# Reading a Nanobody Interface on a Nucleotide Pyrophosphatase

Target, a bacterial (Bacillota) dTTP/UTP pyrophosphatase: MTDNIKTNSKTADVILASASPRRRELLEQIGVKFRICVSDADESCDIKKPDELVRFLSEKKAESVFTENPESIVIAADTVVYLEGEGIMGKPKDDADAYRMISKLSGKVNEVYTGVTVADKDGKETFAVKTEVHFKKLSEEEIREYVSSGECSDKAGAYAIQGRACVFIEKIVGDYFNVVGLPLSPLYDILKKKGVPFWASTI

Starting binder, a nanobody: QVQLQESGGGLVQAGGSLRLSCAASGNNVSESMNGWYRQAPGKEREFVAAIIPDGYTFYADSVKGRFTISRDNAKNTVYLQMNSLKPEDTAVYYCASNNWDYWGQGTQVTVSS

Predicted starting complex, target first:
């Protein structure tokens, strides 16, 4: 028997507004039952501060999906990699761009920011989490081999901590799940207050 | 101050060849990634080829087997040998140096059918 004193039809429809397999897996990990509905909102903007950018984009994605699902709880997120002197690093356009990005990260501390917005009938809640990621200094051969693995595509900053790049990372300062793409601890607090059940079997 | 000057563009018939040059000053082309991008009218600039300090090369799929990037360290110059040219290769070609910190002004390549 679930221990949800407020479980009813109003708390059952949770939407993850993201196509990211990593975010899906993370949300499944904490036992939330949800469905996926991907935003097609235009994500172009001129925001240069990483915390402001991820907040804005997560809000835009959540609002787009919520407009079509006004009875649902919508979770949206956006993740960027920031490196001082380089700025915000998006996804690599090609392997040469991936090489360039990893070369810039080598031996330095980058910051991963994830913005999260939870929207429902009562409004929206938005937060951003920063985590430091400390790279070892890499040889050109190490970078080239990593780029050729195919792991770099579709990843902000051209790397994935849960993948092969883990051996390049000396340590992190902050939340590992934030680096993966969804900071589960603060998200849990919001969903708990909204009566979302956890630890439920997902089918 | 790093400066890049492209040359070797022009008009060529489909199936023909051109060799682009990017003469660099103020840097050393052997010490960073150097490469070529191109931009056709109304399209976004797209990657063509790159060479890194150890001599390894990257190519866009659309040019593999037809284009070859190389460099001459003594002349501080990067080359793009373009063979089997197609009308789709028509674009302004830009060289880039120092891990894309510096860019040339571009050279026009026009491939007629």
């Amino acid at each position: 028997m679930t221990d949800n004193i407020k479980t009813n039809s109003k708390t059952a429809d949770v939407i993850l507004a993201s196509a990211s397999p990593r975010r899906r897996e993370l949300l499944e990990q904490i036992g939330v039952k949800f469905r996926i509905c991907v935003s097609d909102a235009d994500e172009s903007c001129d925001i240069k501060k990483p915390d402001e950018l991820v907040r804005f984009l997560s809000e835009k994605k959540a609002e787009s999906v919520f407009t079509e699902n006004p009875e649902s709880i919508v979770i949206a997120a956006d993740t960027v990699v920031y490196l001082e002197g380089e700025g915000i690093m998006g996804k690599p356009k090609d392997d040469a761009d991936a090489y360039r990005m990893i070369s810039k990260l080598s031996g330095k501390v980058n910051e991963v920011y994830t913005g999260v917005t939870v929207a429902d009938k009562d409004g929206k809640e938005t937060f951003a989490v920063k985590t430091e990621v400390h790279f070892k200094k890499l040889s050109e051969e190490e970078i080239r081999e990593y780029v050729s693995s195919g792991e770099c595509s579709d990843k902000a900053g051209a790397y994935a901590i849960q993948g092969r790049a883990c051996v390049f990372i000396e340590k992190i300062v902050g939340d590992y799940f934030n680096v993966v793409g969804l900071p589960l601890s603060p998200l849990y607090d919001i969903l708990k207050k909204k009566g979302v059940p956890f630890w439920a079997s997902t089918i | 101050q790093v400066q890049l000057q492209e040359s070797g563009g022009g008009l060529v018939q489909a199936g023909g060849s051109l060799r682009l040059s990017c003469a660099a000053s103020g840097n050393n082309v052997s010490e960073s990634m150097n490469g070529w991008y191109r931009q056709a009218p109304g399209k976004e600039r797209e990657f063509v080829a790159a060479i890194i300090p150890d001599g390894y090369t990257f190519y866009a799929d659309s040019v593999k087997g037809r284009f070859t990037i190389s460099r001459d360290n003594a002349k501080n110059t990067v080359y793009l040998q373009m063979n089997s040219l197609k009308p789709e290769d028509t674009a302004v070609y830009y060289c880039a140096s120092n891990n894309w910190d510096y860019w040339g002004q571009g050279t026009q390549v026009t491939v007629s059918s």

## The site and the opening contacts

The structures and the effects on binding described here are all computed, taken from how a structure prediction model scores each interface; none is measured. Residues are numbered sequentially along each chain, not by an antibody scheme.

The target's site centers on a helical stretch that offers Asp95, Ala96, Tyr99, Arg100, Ser103 and Lys104. Asp94 lies in the loop just before it, Glu86 in a strand, and Glu140 and Arg144 in a helical region. The surface therefore mixes an aromatic ring, a small nonpolar patch and charges of both signs.

In the starting design, the binder's Met33 (CDR1) rests against target Ala96, Tyr99 and Arg100. Framework Phe47 meets Asp94 and Ala96. In CDR2, Ile52 touches Tyr99 and Arg144, Pro53 touches Glu140, Tyr56 lies against Arg144, and Phe58 covers Asp95, Ala96 and Tyr99. Asp54 pairs its charge with Arg144 and makes a backbone hydrogen bond to Glu140, though its own negative charge sits near that glutamate. In CDR3, Trp100 meets Arg100 and Asp101 forms a salt bridge with Lys104.

## CDR2 along the helix, CDR3 beside Arg100

The first mutant, P53V/Y56L/F58Y, alters three CDR2 residues. Computed binding goes down. Val53 still touches Glu140 and Leu56 still touches Arg144, but Tyr58 keeps only Asp95 and Ala96, losing the target's Tyr99. Phe47 also loses Asp94. The added hydroxyl may suit this mostly nonpolar contact poorly, though the three changes cannot be separated. The starting design remains the working design.

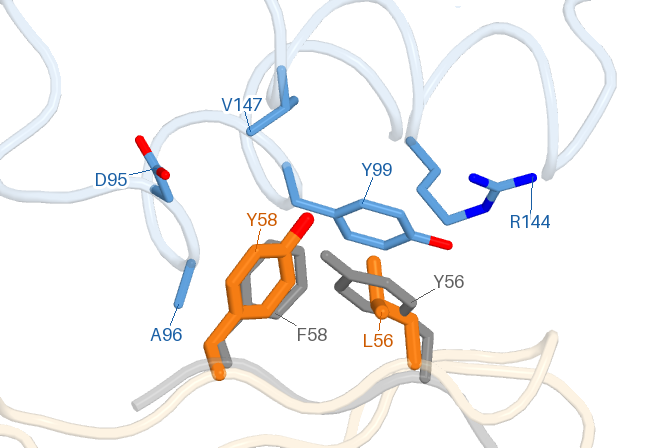
F58Y and Y56L near target residues Asp95, Ala96, Tyr99, Arg144 and Val147, with the old side chains gray, the new ones orange and the target's blue. Throughout, dashed lines are the polar contacts of just the one model drawn; the discussion ignores those that don't recur across predictions.

W100T replaces a large CDR3 aromatic with a small polar residue. Computed binding goes up, and the mutant becomes the working design. Trp100 lies against the target's Arg100, and Thr100 still does. A plausible inference is that the bulk of tryptophan is not needed here; the contacts alone do not show why threonine scores better.

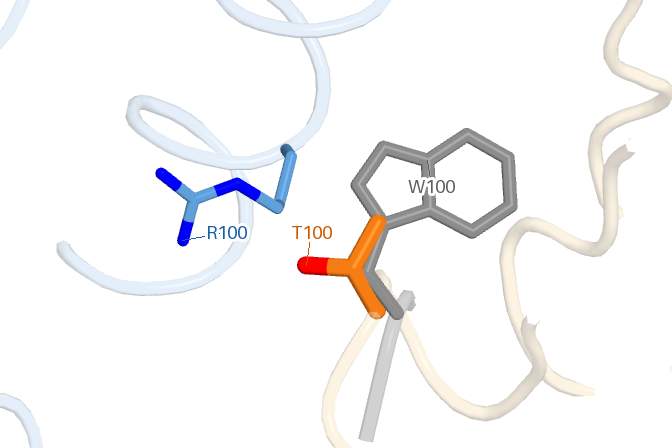
W100T beside target residue Arg100.

P53T/N98D/D101Q joins one CDR2 change to two in CDR3. Computed binding drops sharply, and the working design stands. Before the changes, Pro53 touches Glu140, Asn98 only grazes Lys104, and Asp101 holds its salt bridge to Lys104 while sitting near the like-charged Glu86. The model no longer places the mutant with confidence, so its new contacts cannot be read. Glutamine has no charge to offer Lys104, which may contribute, but the blame cannot be divided.

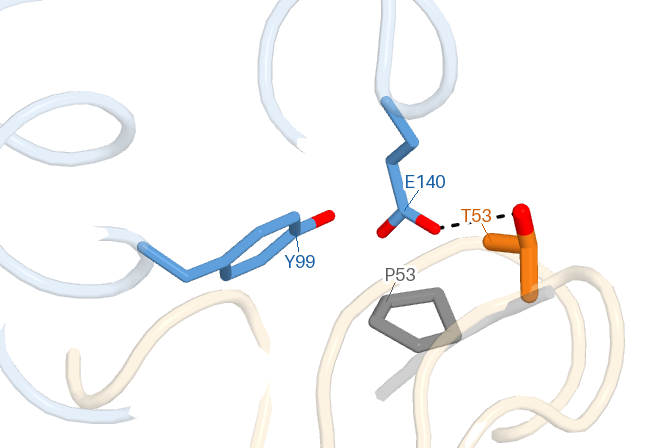
P53T near target residues Tyr99 and Glu140.

## Phe58, the CDR1 loop and the middle of CDR3

F58I is a single change in CDR2, from an aromatic to a branched nonpolar side chain. It lowers computed binding and is not kept. Phe58 spans Asp95, Ala96 and Tyr99 on the target; Ile58 reaches Ala96 alone. Since both residues are nonpolar, the likely loss is the breadth of the flat ring.

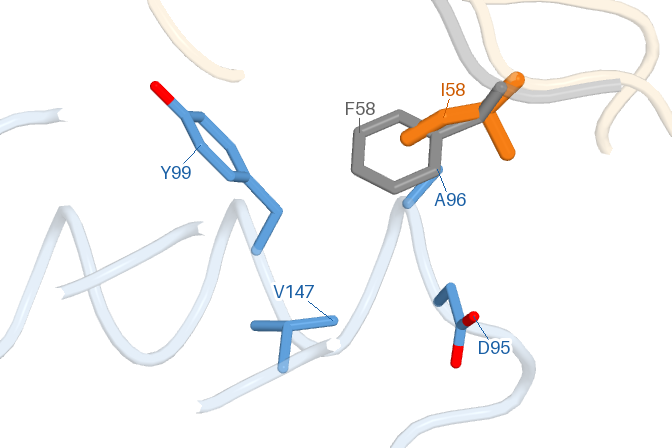
F58I near target residues Asp95, Ala96, Tyr99 and Val147.

V29F/I52L/N98D touches all three CDRs. The result is a large fall in computed binding, so the working design is unchanged. Val29 has no steady contact with the target, Ile52 lies on Tyr99, and Asn98 brushes Lys104. No reliable placement survives the changes. Leucine is as greasy as isoleucine but shaped differently, which could matter at position 52; with three changes together, that remains a guess.

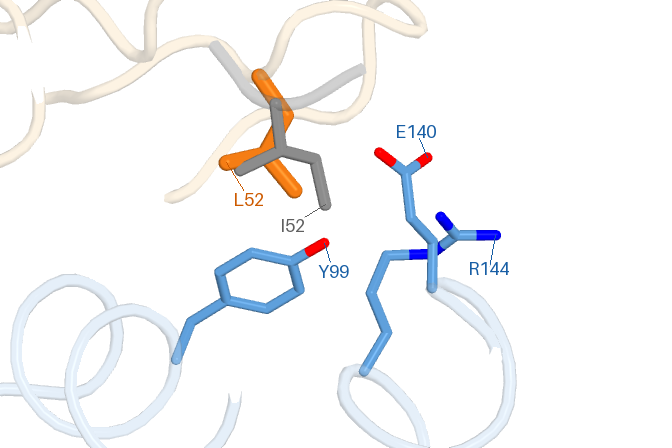
I52L near target residues Tyr99, Glu140 and Arg144.

N99V puts a small nonpolar side chain in the middle of CDR3. Computed binding goes down by a large margin, and the change is dropped. Asn99 makes only marginal contact with Tyr99, Arg100, Ser103 and Lys104, whereas Val99 settles firmly against Arg100 and Lys104. Elsewhere, the binder's Met33 loses Ala96. The contacts do not account for so large a drop, a reminder that a closer local fit does not guarantee a better interface.

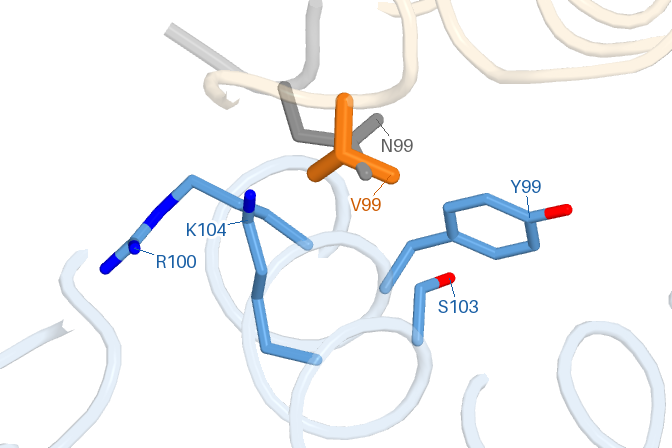
N99V near target residues Tyr99, Arg100, Ser103 and Lys104.

## The charged and aromatic residues of CDR2 and CDR3

D54E/Y56F/F58V/D101E makes four changes that look conservative: two acids are lengthened, a hydroxyl is removed and a ring is trimmed. Computed binding falls steeply, leaving the working design in place. The residues replaced include both acids in salt bridges, Asp54 with Arg144 and Asp101 with Lys104, as well as Tyr56 on Arg144 and Phe58 on the helix. The mutant has no dependable pose. Keeping the negative charges is evidently not enough to rescue this combination.

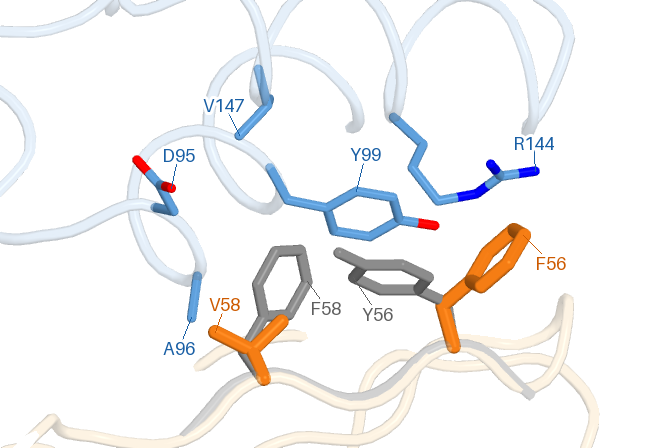
F58V and Y56F, laid onto the earlier design's pose, near target residues Asp95, Ala96, Tyr99, Arg144 and Val147.

F58L tests another nonpolar side chain at position 58, this time by itself. Computed binding goes down, and phenylalanine stays. Leu58 holds on to Ala96 but gives up Asp95 and Tyr99, the same contacts that isoleucine loses. Again the missing aromatic ring is the simplest explanation.

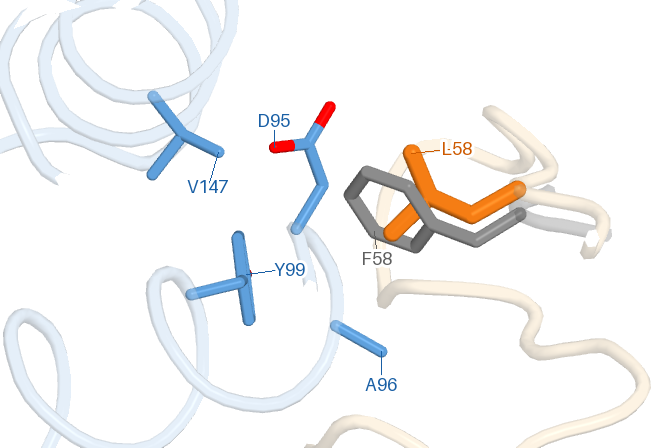
F58L near target residues Asp95, Ala96, Tyr99 and Val147.

I52V/D54N/T100P/D101G shortens one nonpolar residue, removes two negative charges and places a proline in CDR3. Computed binding is far lower, and nothing is carried forward. Both salt bridges, to Arg144 and to Lys104, lose their acidic partner, which probably hurts. The model finds no trustworthy arrangement for the mutant, however, and proline's rigidity could be just as much to blame.

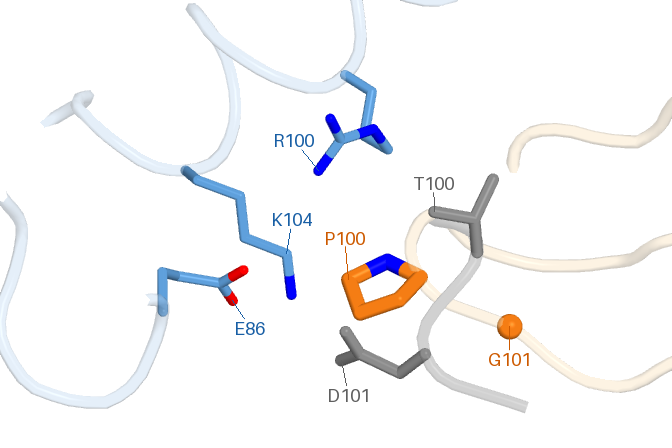
T100P and D101G near target residues Glu86, Arg100 and Lys104.

Y56W/N98K/N99F/D101E enlarges CDR2 and CDR3 together. Computed binding goes down heavily, so the working design persists. Tyr56 had been lying on Arg144, Asn98 and Asn99 had made only light contacts, and Asp101 had paired with Lys104. With the pose now uncertain, none of these can be followed into the mutant. Lys98 brings a positive charge close to the target's Lys104, a possible source of repulsion, but only one of four suspects.

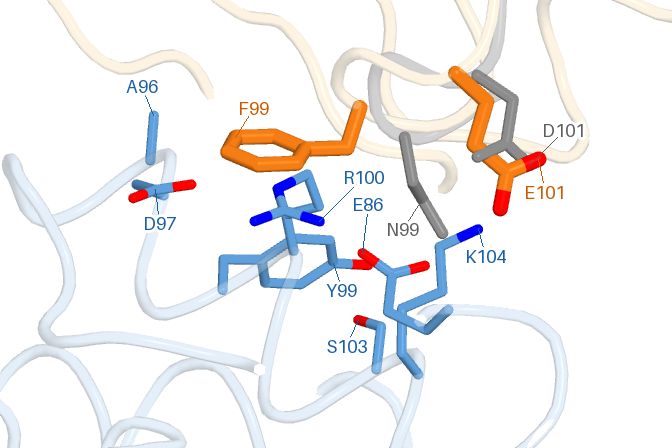
N99F and D101E, laid onto the earlier design's pose, near target residues Glu86, Ala96, Asp97, Tyr99, Arg100, Ser103 and Lys104.

## The corner at Glu140 and Arg144

D54E is a lone change in CDR2 that keeps the negative charge and lengthens the side chain. Computed binding falls by a large amount, and aspartate is retained. Asp54 forms a salt bridge with the target's Arg144; for Glu54 the model offers no confident placement. Because the charge is the same, the extra length is the likely problem.

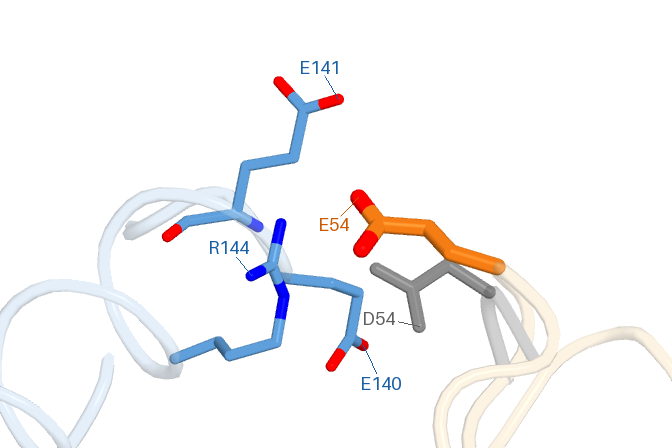
D54E near target residues Glu140, Glu141 and Arg144.

D54H/F58L/N99R/D101E spreads four changes over CDR2 and CDR3. Computed binding is much reduced, and the working design is kept. His54 lacks the negative charge that Asp54 presents to Arg144, Leu58 lacks Phe58's ring, and Arg99 adds positive charge near Arg100 and Lys104. Any of these could contribute, but the pose is unreliable and the combination hides their shares.

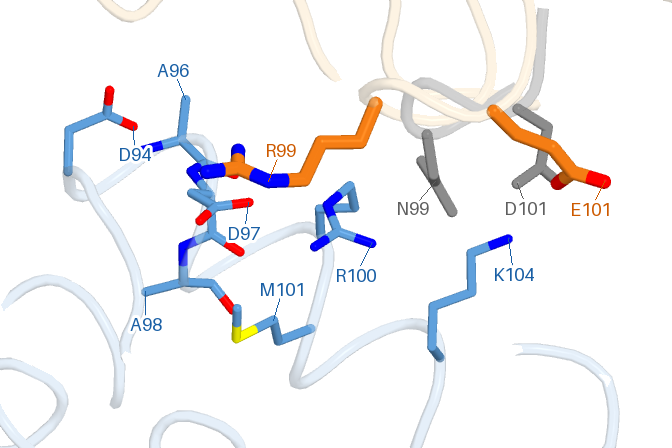
N99R and D101E, laid onto the earlier design's pose, near target residues Asp94, Ala96, Asp97, Ala98, Arg100, Met101 and Lys104.

P53N swaps a rigid nonpolar residue for a polar one, with no other change. Computed binding goes down, and proline remains. Pro53 touches Glu140; Asn53 touches it too and adds a hydrogen bond. The contacts therefore do not explain the loss. Asparagine's greater flexibility is one possible cost.

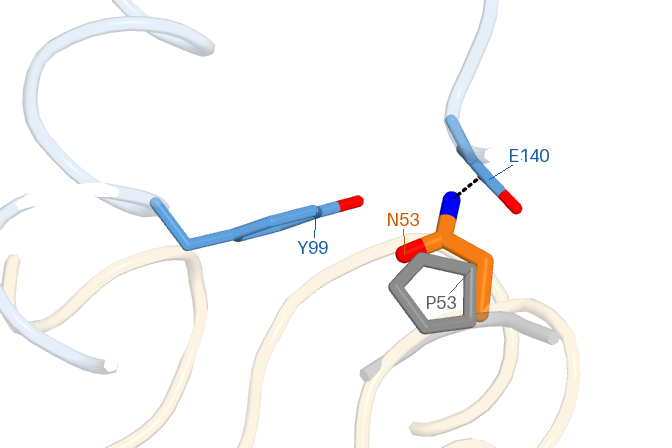
P53N near target residues Tyr99 and Glu140.

## Around Tyr99, from CDR2 to CDR3

I52V/N99L/T100F trims a CDR2 residue and makes two neighboring CDR3 positions nonpolar. Computed binding goes up, and all three changes enter the working design. Val52 still lies on Tyr99, and Phe100 still meets Arg100. The clearest difference is at position 99, where asparagine's faint touches give way to firm leucine contacts with Arg100, Ser103 and Lys104. Leucine's larger nonpolar surface may help, although the gain belongs to the set.

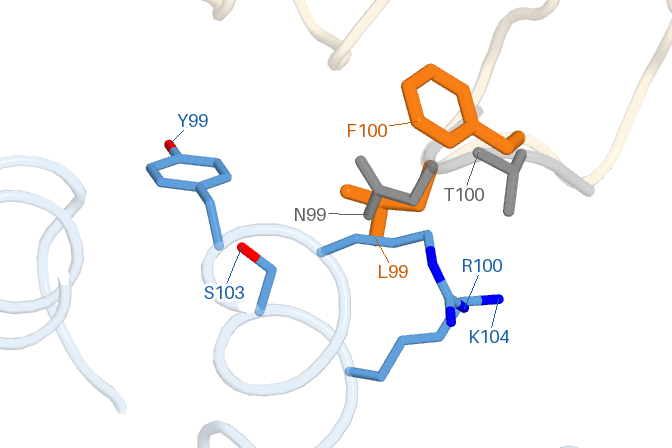
N99L and T100F near target residues Tyr99, Arg100, Ser103 and Lys104.

N34T/V52I/D54Y/F100T returns positions 52 and 100 to earlier residues and adds new ones in CDR1 and CDR2. Computed binding goes up again, and this mutant becomes the working design. Position 34 has no steady target contact before or after. Ile52 regains Arg144 beside Tyr99, and Thr100 keeps Arg100. Tyr54 gives up aspartate's salt bridge with Arg144 and backbone hydrogen bond to Glu140, but lies against Glu140 without a like charge. Losing that repulsion may help. Leu99 also gains Tyr99, while Met33 loses Ala96. No single change can claim the improvement.

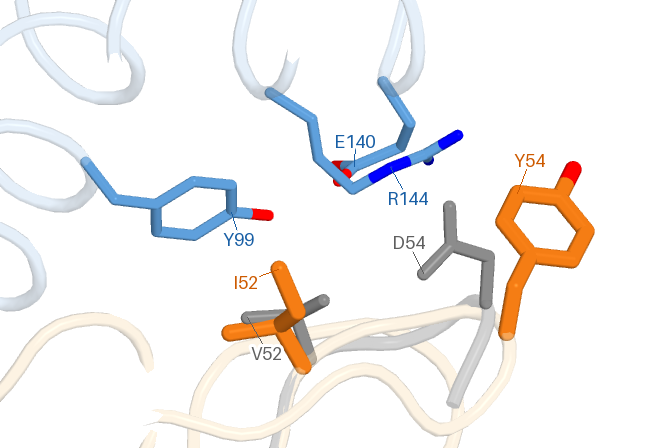
D54Y and V52I near target residues Tyr99, Glu140 and Arg144.

P53I/Y54V/F58D/L99D replaces three CDR2 residues and one in CDR3. Computed binding plunges, and the working design holds. Before the changes, Pro53 and Tyr54 lie on Glu140, Phe58 covers Asp95, Ala96 and Tyr99, and Leu99 covers Tyr99, Arg100, Ser103 and Lys104. The mutant's pose cannot be trusted. Asp58 would put a negative charge near the target's Asp95, a likely penalty, though not one that can be isolated.

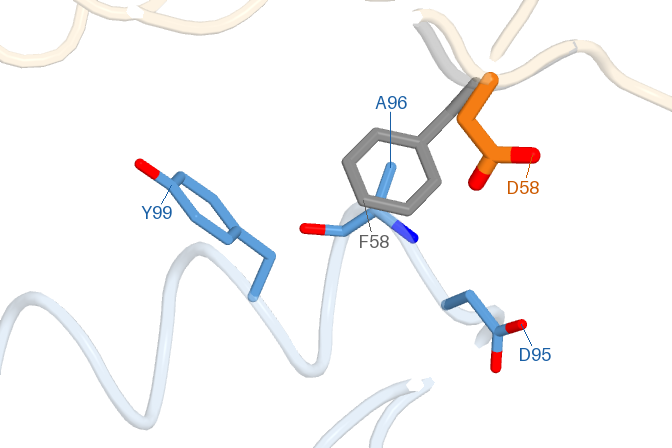
F58D, laid onto the earlier design's pose, near target residues Asp95, Ala96 and Tyr99.

## The assembled interface

The best design overall is the N34T/V52I/D54Y/F100T mutant. It differs from the starting design by N34T, D54Y, N99L and W100T, and its computed binding is far higher.

Final binder: QVQLQESGGGLVQAGGSLRLSCAASGNNVSESMTGWYRQAPGKEREFVAAIIPYGYTFYADSVKGRFTISRDNAKNTVYLQMNSLKPEDTAVYYCASNLTDYWGQGTQVTVSS

Its modelled interface is confident. Besides the contacts already described, Tyr56 now makes a hydrogen bond to Arg144, and Asp101 keeps its salt bridge with Lys104 despite nearby Glu86.

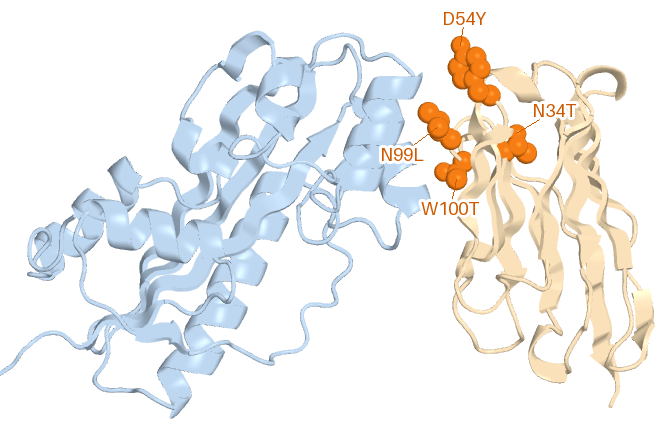
The whole final complex, with the target pale blue, the binder pale orange and the side chains that differ from the start shown as orange spheres.

## What this target wants from a binder

The predictions favor a nonpolar, aromatic core against the helix. Phe58 is the best-supported position: isoleucine and leucine each lower computed binding alone, and tyrosine, valine and aspartate appear only in mutants that do worse. Keep a phenylalanine over Asp95, Ala96 and Tyr99.

At position 99, the predictions favor leucine against Tyr99, Arg100, Ser103 and Lys104, though it arrives with other changes. Valine fails alone, so being nonpolar is not sufficient. Position 100 tolerates a small threonine against Arg100; phenylalanine also appears in an improved mutant, so size there is not settled.

Near Glu140, proline at 53 is the safest choice, since even an added hydrogen bond from asparagine does not help. At 54, avoid glutamate; tyrosine looks promising, but only as part of a set. Isoleucine at 52 and tyrosine at 56 are sensible to keep, as is Asp101 opposite Lys104, yet none of these three has been tested alone.

Finally, be wary of changing several contact residues together. Most such mutants lose their confident pose, and with it any clear lesson about which change did the harm.